# Mutating a nanobody against a Pentapetalae epsin domain

Target epsin domain: MEIHGHQKHVPWESYQRAAFEVDDYWRIVEILHQRLSKFDKKNWRVSYKALLLLEHLLTHGPLRISEEFLTDKHVIKETGNFEYIDERGFNWGLSIRKLSERISKLLENETFLKEERARARQLTSWD

Starting nanobody (VHH): QVQLQESGGGLVQAGSSLRLACAATGSRINFHVIGWYRQAPGKQRGMVAIILGETITQYADSVKGRFTISRDNAKNTVYLQMNSLKPEDTATYYCHAERFLIVGGSLVDYEYWGQGTQVTVSS

This is the structural model for those sequences.
């Protein structure tokens, strides 16, 4: 827990194209730990977005980020037990379970992680 | 400035196929969610198919087995392959993307929509 605020507000324009720059790494890690540890069925979308951002960081961020989230493996797997089908028949619980299973595999299997990171770098472009 | 541009719509007979494309310009292809929605006259806009993160897909029940969403990040493009088209698939199809950032300790959601492309399926 941070005793002093380092940056209270950062305008979104400053991070618009640089959301995963190295100097923001530890702030992002801290916020993700908080969001992953507090799964709430009423606010499941917060956890869902945190999982999506974590998946992106694992494939596009610094290689060492997987070590930061090894302690969250249990919580991530438990998020996959969420069940919710919306009024249009979309199974959000299934999608979140698939996402949690992929993240667990990325965290637990170094070879798979490196392969997925290589694929992601081929797919990322600036123009 | 991020822009999404759909193409590939048109008028076809039932049973035909179409391939919609959504090209993203002005940004990296690191959207956390990207997909297709559709809206028929007199109906609410509904989700058709989405990609969550890199590989996770979901489809509306009405299109499962007939439609396939895919992504070609080398071309910065998302596709919707629509096979065995039915008159019920007639709609304006919209490309949709979301990107998440952490701003001031909050997870902020940025949303983008294309202008839409018309698909009309005749009997």
């Amino acid at each position: 827990m941070e005793i002093h605020g380092h940056q209270k507000h950062v305008p979104w324009e400053s991070y618009q194209r640089a959301a995963f720059e190295v100097d923001d790494y530890w702030r992002i890690v801290e916020i993700l730990h908080q969001r992953l540890s507090k799964f709430d069925k009423k606010n499941w979308r917060v956890s869902y977005k945190a999982l999506l951002l974590l998946e992106h960081l694992l494939t596009h961020g610094p290689l060492r980020i997987s070590e930061e989230f090894l302690t969250d493996k249990h919580v991530i797997k438990e998020t996959g037990n969420f069940e919710y089908i919306d009024e249009r028949g979309f199974n959000w619980g299934l999608s979140i379970r698939k996402l949690s299973e992929r993240i667990s595999k990325l965290l637990e299997n170094e070879t798979f992680l490196k392969e997925e990171r290589a694929r992601a770098r081929q797919l990322t472009s600036w123009d | 400035q991020v822009q999404l541009q759909e193409s590939g719509g048109g008028l076809v007979q039932a049973g035909s196929s179409l391939r919609l494309a959504c090209a993203a310009t002005g940004s990296r292809i690191n959207f956390h969610v990207i997909g297709w929605y559709r809206q028929a006259p007199g109906k609410q806009r509904g989700m058709v198919a989405i990609i969550l993160g890199e590989t996770i897909t979901q489809y509306a029940d009405s299109v499962k087995g007939r439609f396939t969403i895919s992504r070609d990040n080398a071309k910065n493009t998302v596709y919707l392959q629509m096979n065995s088209l039915k008159p019920e698939d007639t709609a304006t199809y919209y490309c949709h993307a979301e990107r998440f950032l952490i701003v001031g300790g909050s997870l902020v959601d940025y949303e983008y929509w294309g202008q839409g492309t018309q698909v009309t399926v005749s009997s």

The site was largely helical. The binder's CDR1 and CDR3 lay along the target helix bearing K49, L53 and H56, while CDR2 and nearby framework residues covered the target's F90–N91 loop and the helix after it. Numbering is sequential along each chain and follows no antibody scheme. All structures and outcomes here were computed rather than measured.

## 1. R28G, I29V and R99G

Binder R28 grazed target S125, while binder I29 and R99 had no lasting contact. The candidate ranked level with the start, which remained the running best. The pose shifted: binder G28 and V29 brushed target H9, and packing was gained on target L52 and R88 but lost on W92. These changes may have offset one another.

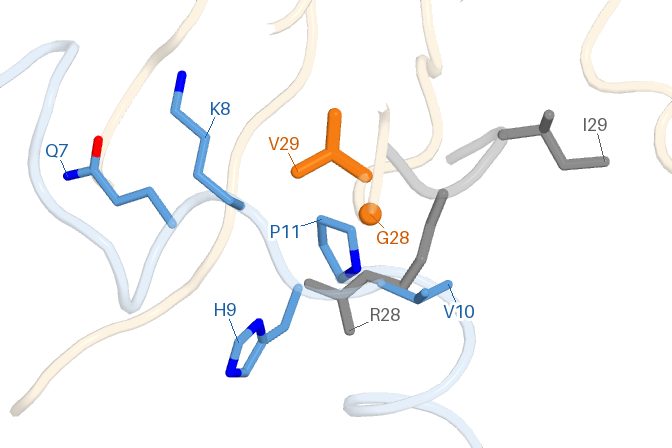
R28G and I29V near target H9 and P11, with the old binder laid onto the new pose (old side chains gray, new ones orange, target residues blue). Dashes in these pictures mark polar contacts in a single prediction; a bond that most other predictions lack is treated as absent in the text.

## 2. R28N, I50W and L107T

Binder I50 rested on target W92 and binder L107 on target K49, with R28 at the interface's edge. Mutating all three brought a large predicted loss. No reliable pose emerged, so neither the cause nor the responsible mutation could be identified.

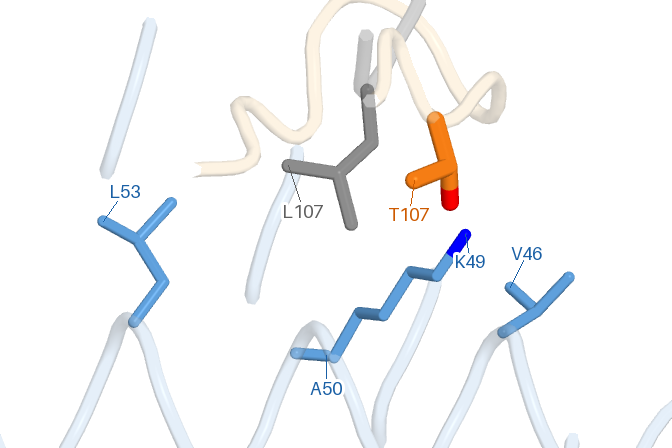
L107T near target K49, A50 and L53, with the variant laid onto the earlier design's pose.

## 3. G53H

G53, in the binder's CDR2, lightly touched target L52 and E55. Histidine was predicted to be severely damaging. The complex could not be modelled with confidence, possibly because a bulky ring did not fit where glycine had approached the helix.

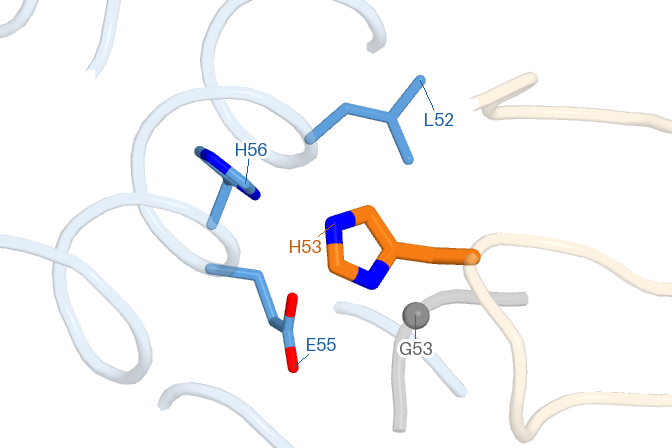
G53H beside target L52, E55 and H56.

## 4. I56V

Binder I56 lay against target K98 and L99. Valine was predicted to be tolerated, but was not kept. One carbon smaller, it retained only K98 in a shifted pose, suggesting that the L99 contact was dispensable.

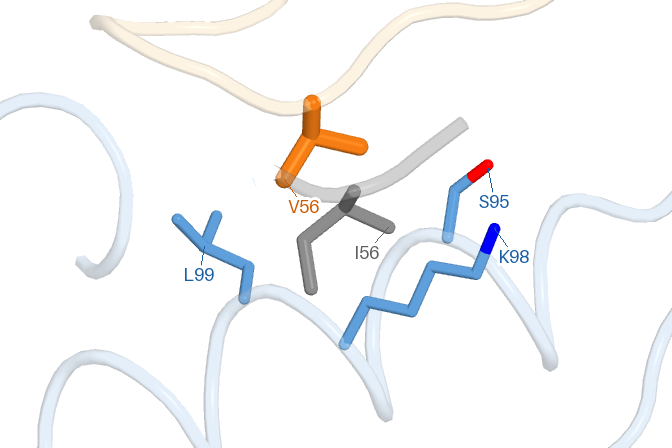
I56V with target S95, K98 and L99.

## 5. Q58Y, R99T and G104D

Binder Q58 sat against target F90 and N91, hydrogen-bonding to the N91 backbone and to S95. In CDR3, R99 and G104 made no steady contact. This candidate ranked far lower than the start and gave no dependable pose. A large tyrosine may have disrupted the hydrogen bonds, although its effect was not isolated.

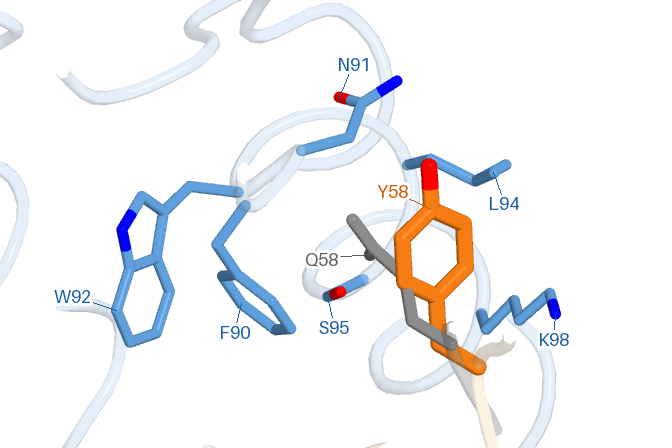
Q58Y among target F90, N91, L94 and S95.

## 6. I50F

The binder's I50, which touched target W92, was now mutated alone. The ranking hardly moved, and isoleucine stayed. Phenylalanine leaned on target F90 instead, and binder M47 also lost W92, so one hydrophobic contact may have compensated for others.

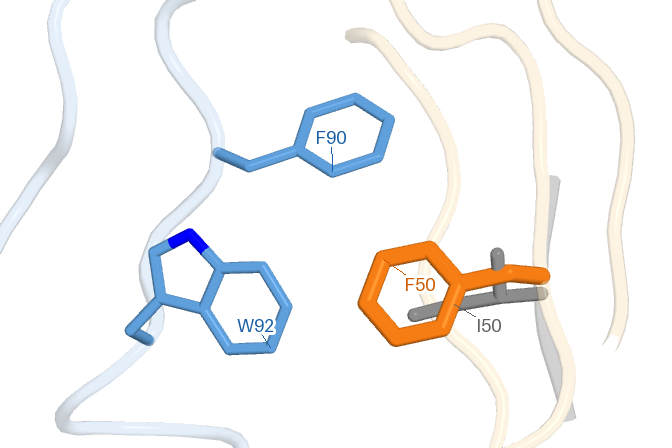
I50F beside target F90 and W92.

## 7. T57Y

Binder T57 made only glancing contact with target K98. The tyrosine candidate was expected to bind about as well as the start and was set aside. Its ring also just skimmed K98, apparently adding little buried surface.

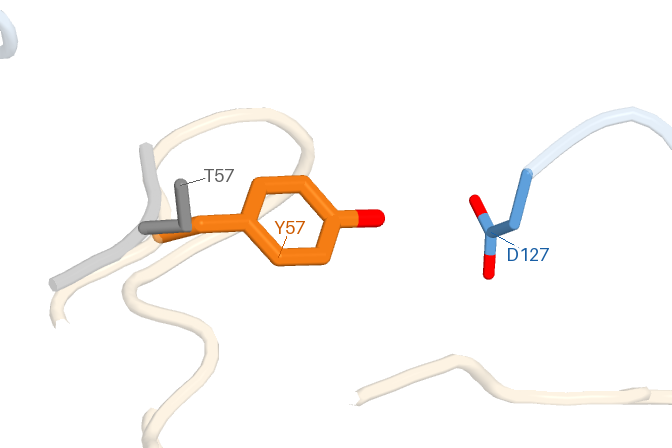
T57Y shown with target D127.

## 8. Q58N

This mutation shortened binder Q58, the hydrogen-bond partner of target S95 and the N91 backbone, by one methylene. The result was a large predicted gain, and the candidate became the running best.

N58 kept both hydrogen bonds and the target F90 contact, and packed against L94 in place of N91. Elsewhere, salt bridges formed from binder R28 to target D127 and from binder E98 to target R45. The shorter amide plausibly made the same bonds with less flexibility to give up, or let the nanobody seat better.

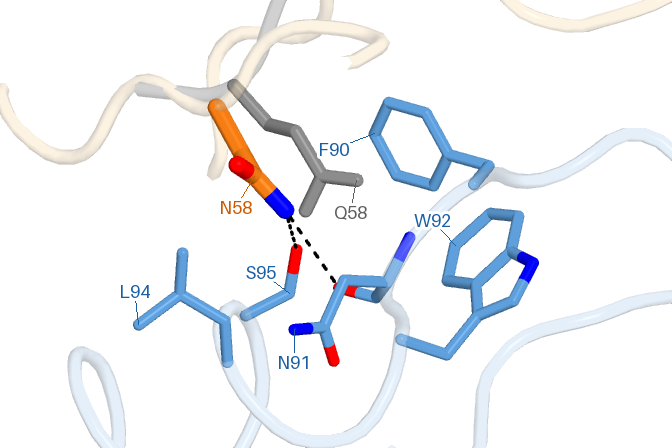
Q58N among target F90, N91, L94 and S95.

## 9. R28I, N30S and G53S

Binder R28 now paired with target D127 and hydrogen-bonded to the target's L123 backbone. Binder N30 grazed target W12, and binder G53 grazed target L52 and E55. Together the mutations were predicted to be neutral, and none was carried forward.

Binder I28 lost contact, but S30 settled against target W12 and S53 hydrogen-bonded to target E55. Gains may have balanced losses, and position 53 seemed to have room for a small side chain.

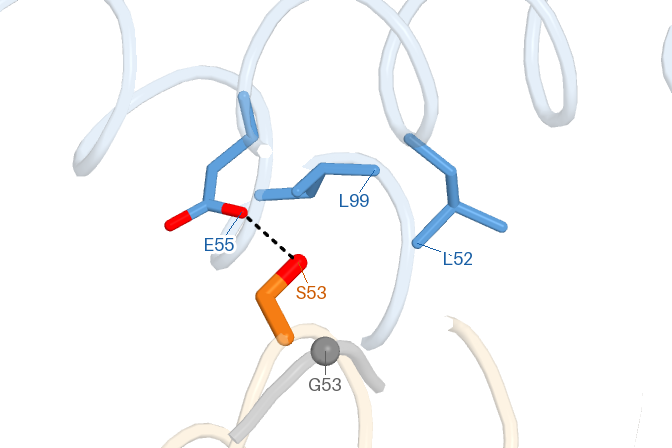
G53S with target L52, E55 and L99.

## 10. G53A, F100V and D109S

Binder G53 lay just within reach of target E55. In CDR3, F100 rested on target K49 and L52, and D109 formed a salt bridge with that lysine. This candidate was expected to be a stronger binder and replaced the running best.

Binder A53 packed against target E55, while V100 kept both of phenylalanine's partners and added target L53. Binder S109 still touched K49 without the charge pair, and binder E54 gained a hydrogen bond to target H60. Compact side chains may have fitted this helix more closely, but no single mutation could be credited.

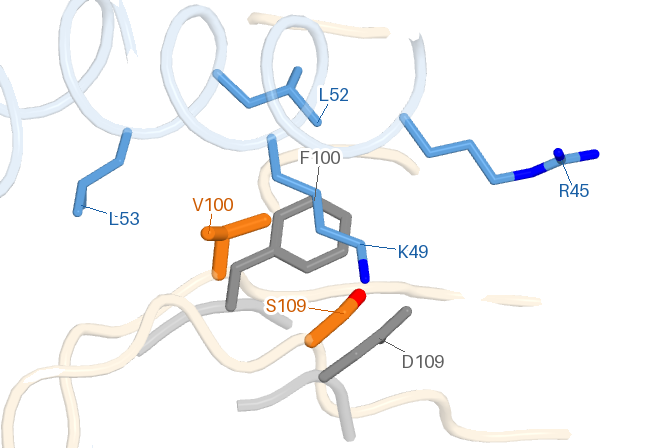
F100V and D109S near target R45, K49, L52 and L53.

## 11. L101V

In the new running best, binder L101 lay against target W12 and Y15. Valine left the ranking essentially unchanged and was not adopted. It reached only Y15, perhaps enough because other binder residues also covered W12.

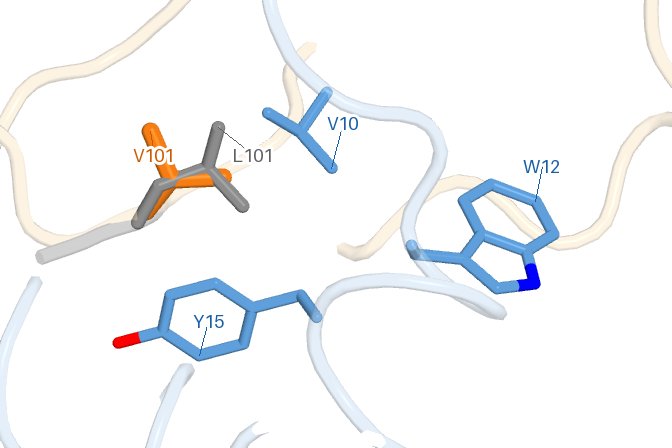
L101V beside target V10, W12 and Y15.

## 12. I29T

I29, in the binder's CDR1, had no stable partner on the target. Neither a gain nor a loss was predicted, so the running best stood. Threonine made no lasting contact either, which probably explained why its polarity mattered little.

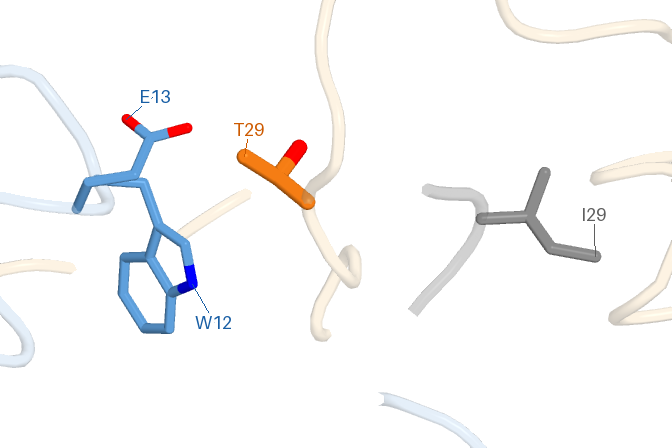
I29T with target W12 and E13, the old binder laid onto the new pose.

## 13. N30S, E98L and L107F

Binder N30 brushed target W12 and T124, binder E98 brushed target K49, and binder L107 sat on target R35, K49 and A50. The candidate ranked alongside the running best without displacing it.

F107 spread further, onto target I31 and L53, but the hydrogen bonds from binder Q44 and R45 to target R88 disappeared. That loss may have cancelled any benefit of broader hydrophobic packing.

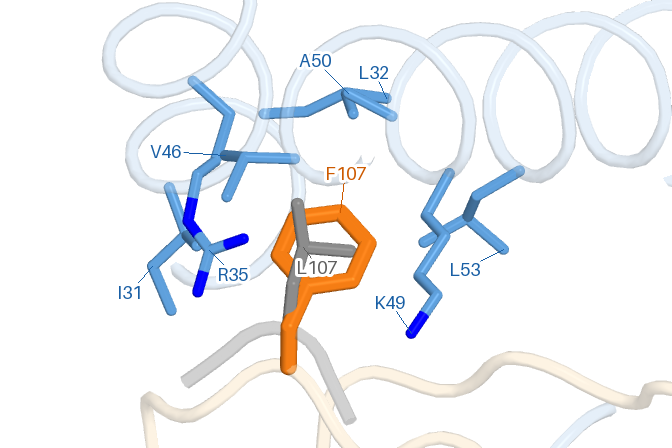
L107F among target I31, R35, K49, A50 and L53.

## 14. L101R, G104K and Y112L

Binder L101 contacted target W12 and Y15, while binder G104 and Y112 scarcely reached target R27 and H9, respectively. The set was predicted to be tolerated, though it was not retained.

R101 still lay against target Y15, as arginine often does with aromatic rings, and K104 and L112 had no steady partners. Binder H32 and R99 also left target W12, suggesting that this edge of the site was forgiving.

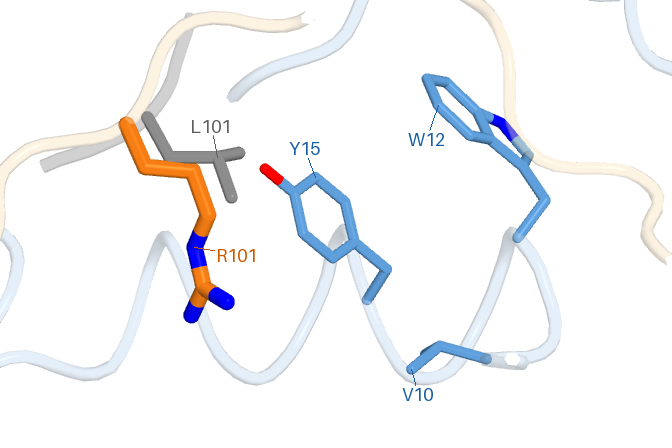
L101R beside target V10, W12 and Y15.

## 15. L52R

The binder's L52, in CDR2, packed against target S95. With arginine there, the candidate was expected to be a much weaker binder and was dropped.

The pose shifted, R52 found no stable contact, and binder H32 and V33 came away from the target's L52. A long, charged side chain probably could not be buried where leucine had been.

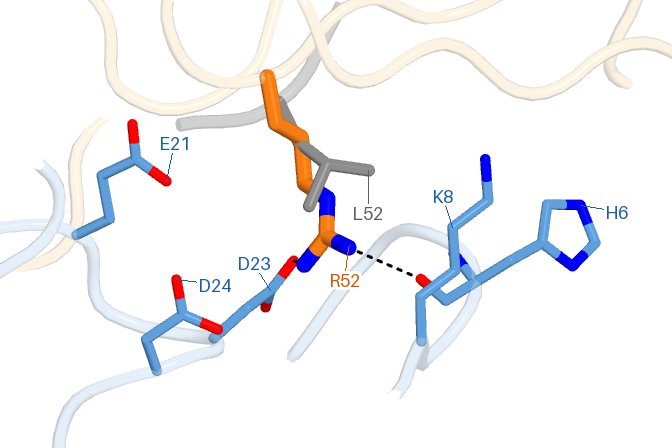
L52R with target K8, E21, D23 and D24, the old binder laid onto the new pose.

## The final design and what the target favored

Candidate 10 was the overall best. It carried G53A, Q58N, F100V and D109S, ranked far higher than the start, and had a confidently predicted interface.

Final nanobody: QVQLQESGGGLVQAGSSLRLACAATGSRINFHVIGWYRQAPGKQRGMVAIILAETITNYADSVKGRFTISRDNAKNTVYLQMNSLKPEDTATYYCHAERVLIVGGSLVSYEYWGQGTQVTVSS

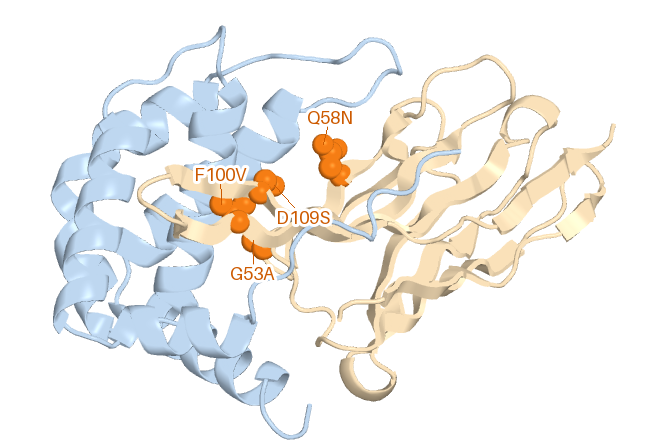
The final complex, with the target pale blue, the binder pale orange and the side chains that differ from the start as orange spheres.

The predictions favored a close fit in the binder's CDR2. The clearest preference was for a short amide at position 58, hydrogen-bonding to target S95 and the N91 backbone. Leucine suited binder position 52, and a small residue suited 53. Around them, hydrophobic binder residues M47, I50 and I56 covered target F90, W92 and L99.

In CDR3, the favored design set nonpolar V100, I102 and L107 against the target helices bearing I31 and K49–L53, although I102 was never varied. Serine served at binder position 109, so a salt bridge to target K49 appeared unnecessary in that combination. Binder positions 29, 57 and 101 accepted substitutions without predicted benefit.

The predictions argued most directly against a bulky residue at binder position 53 and arginine at 52. The combinations containing I50W or Q58Y were also strongly disfavored, though neither mutation was tested alone.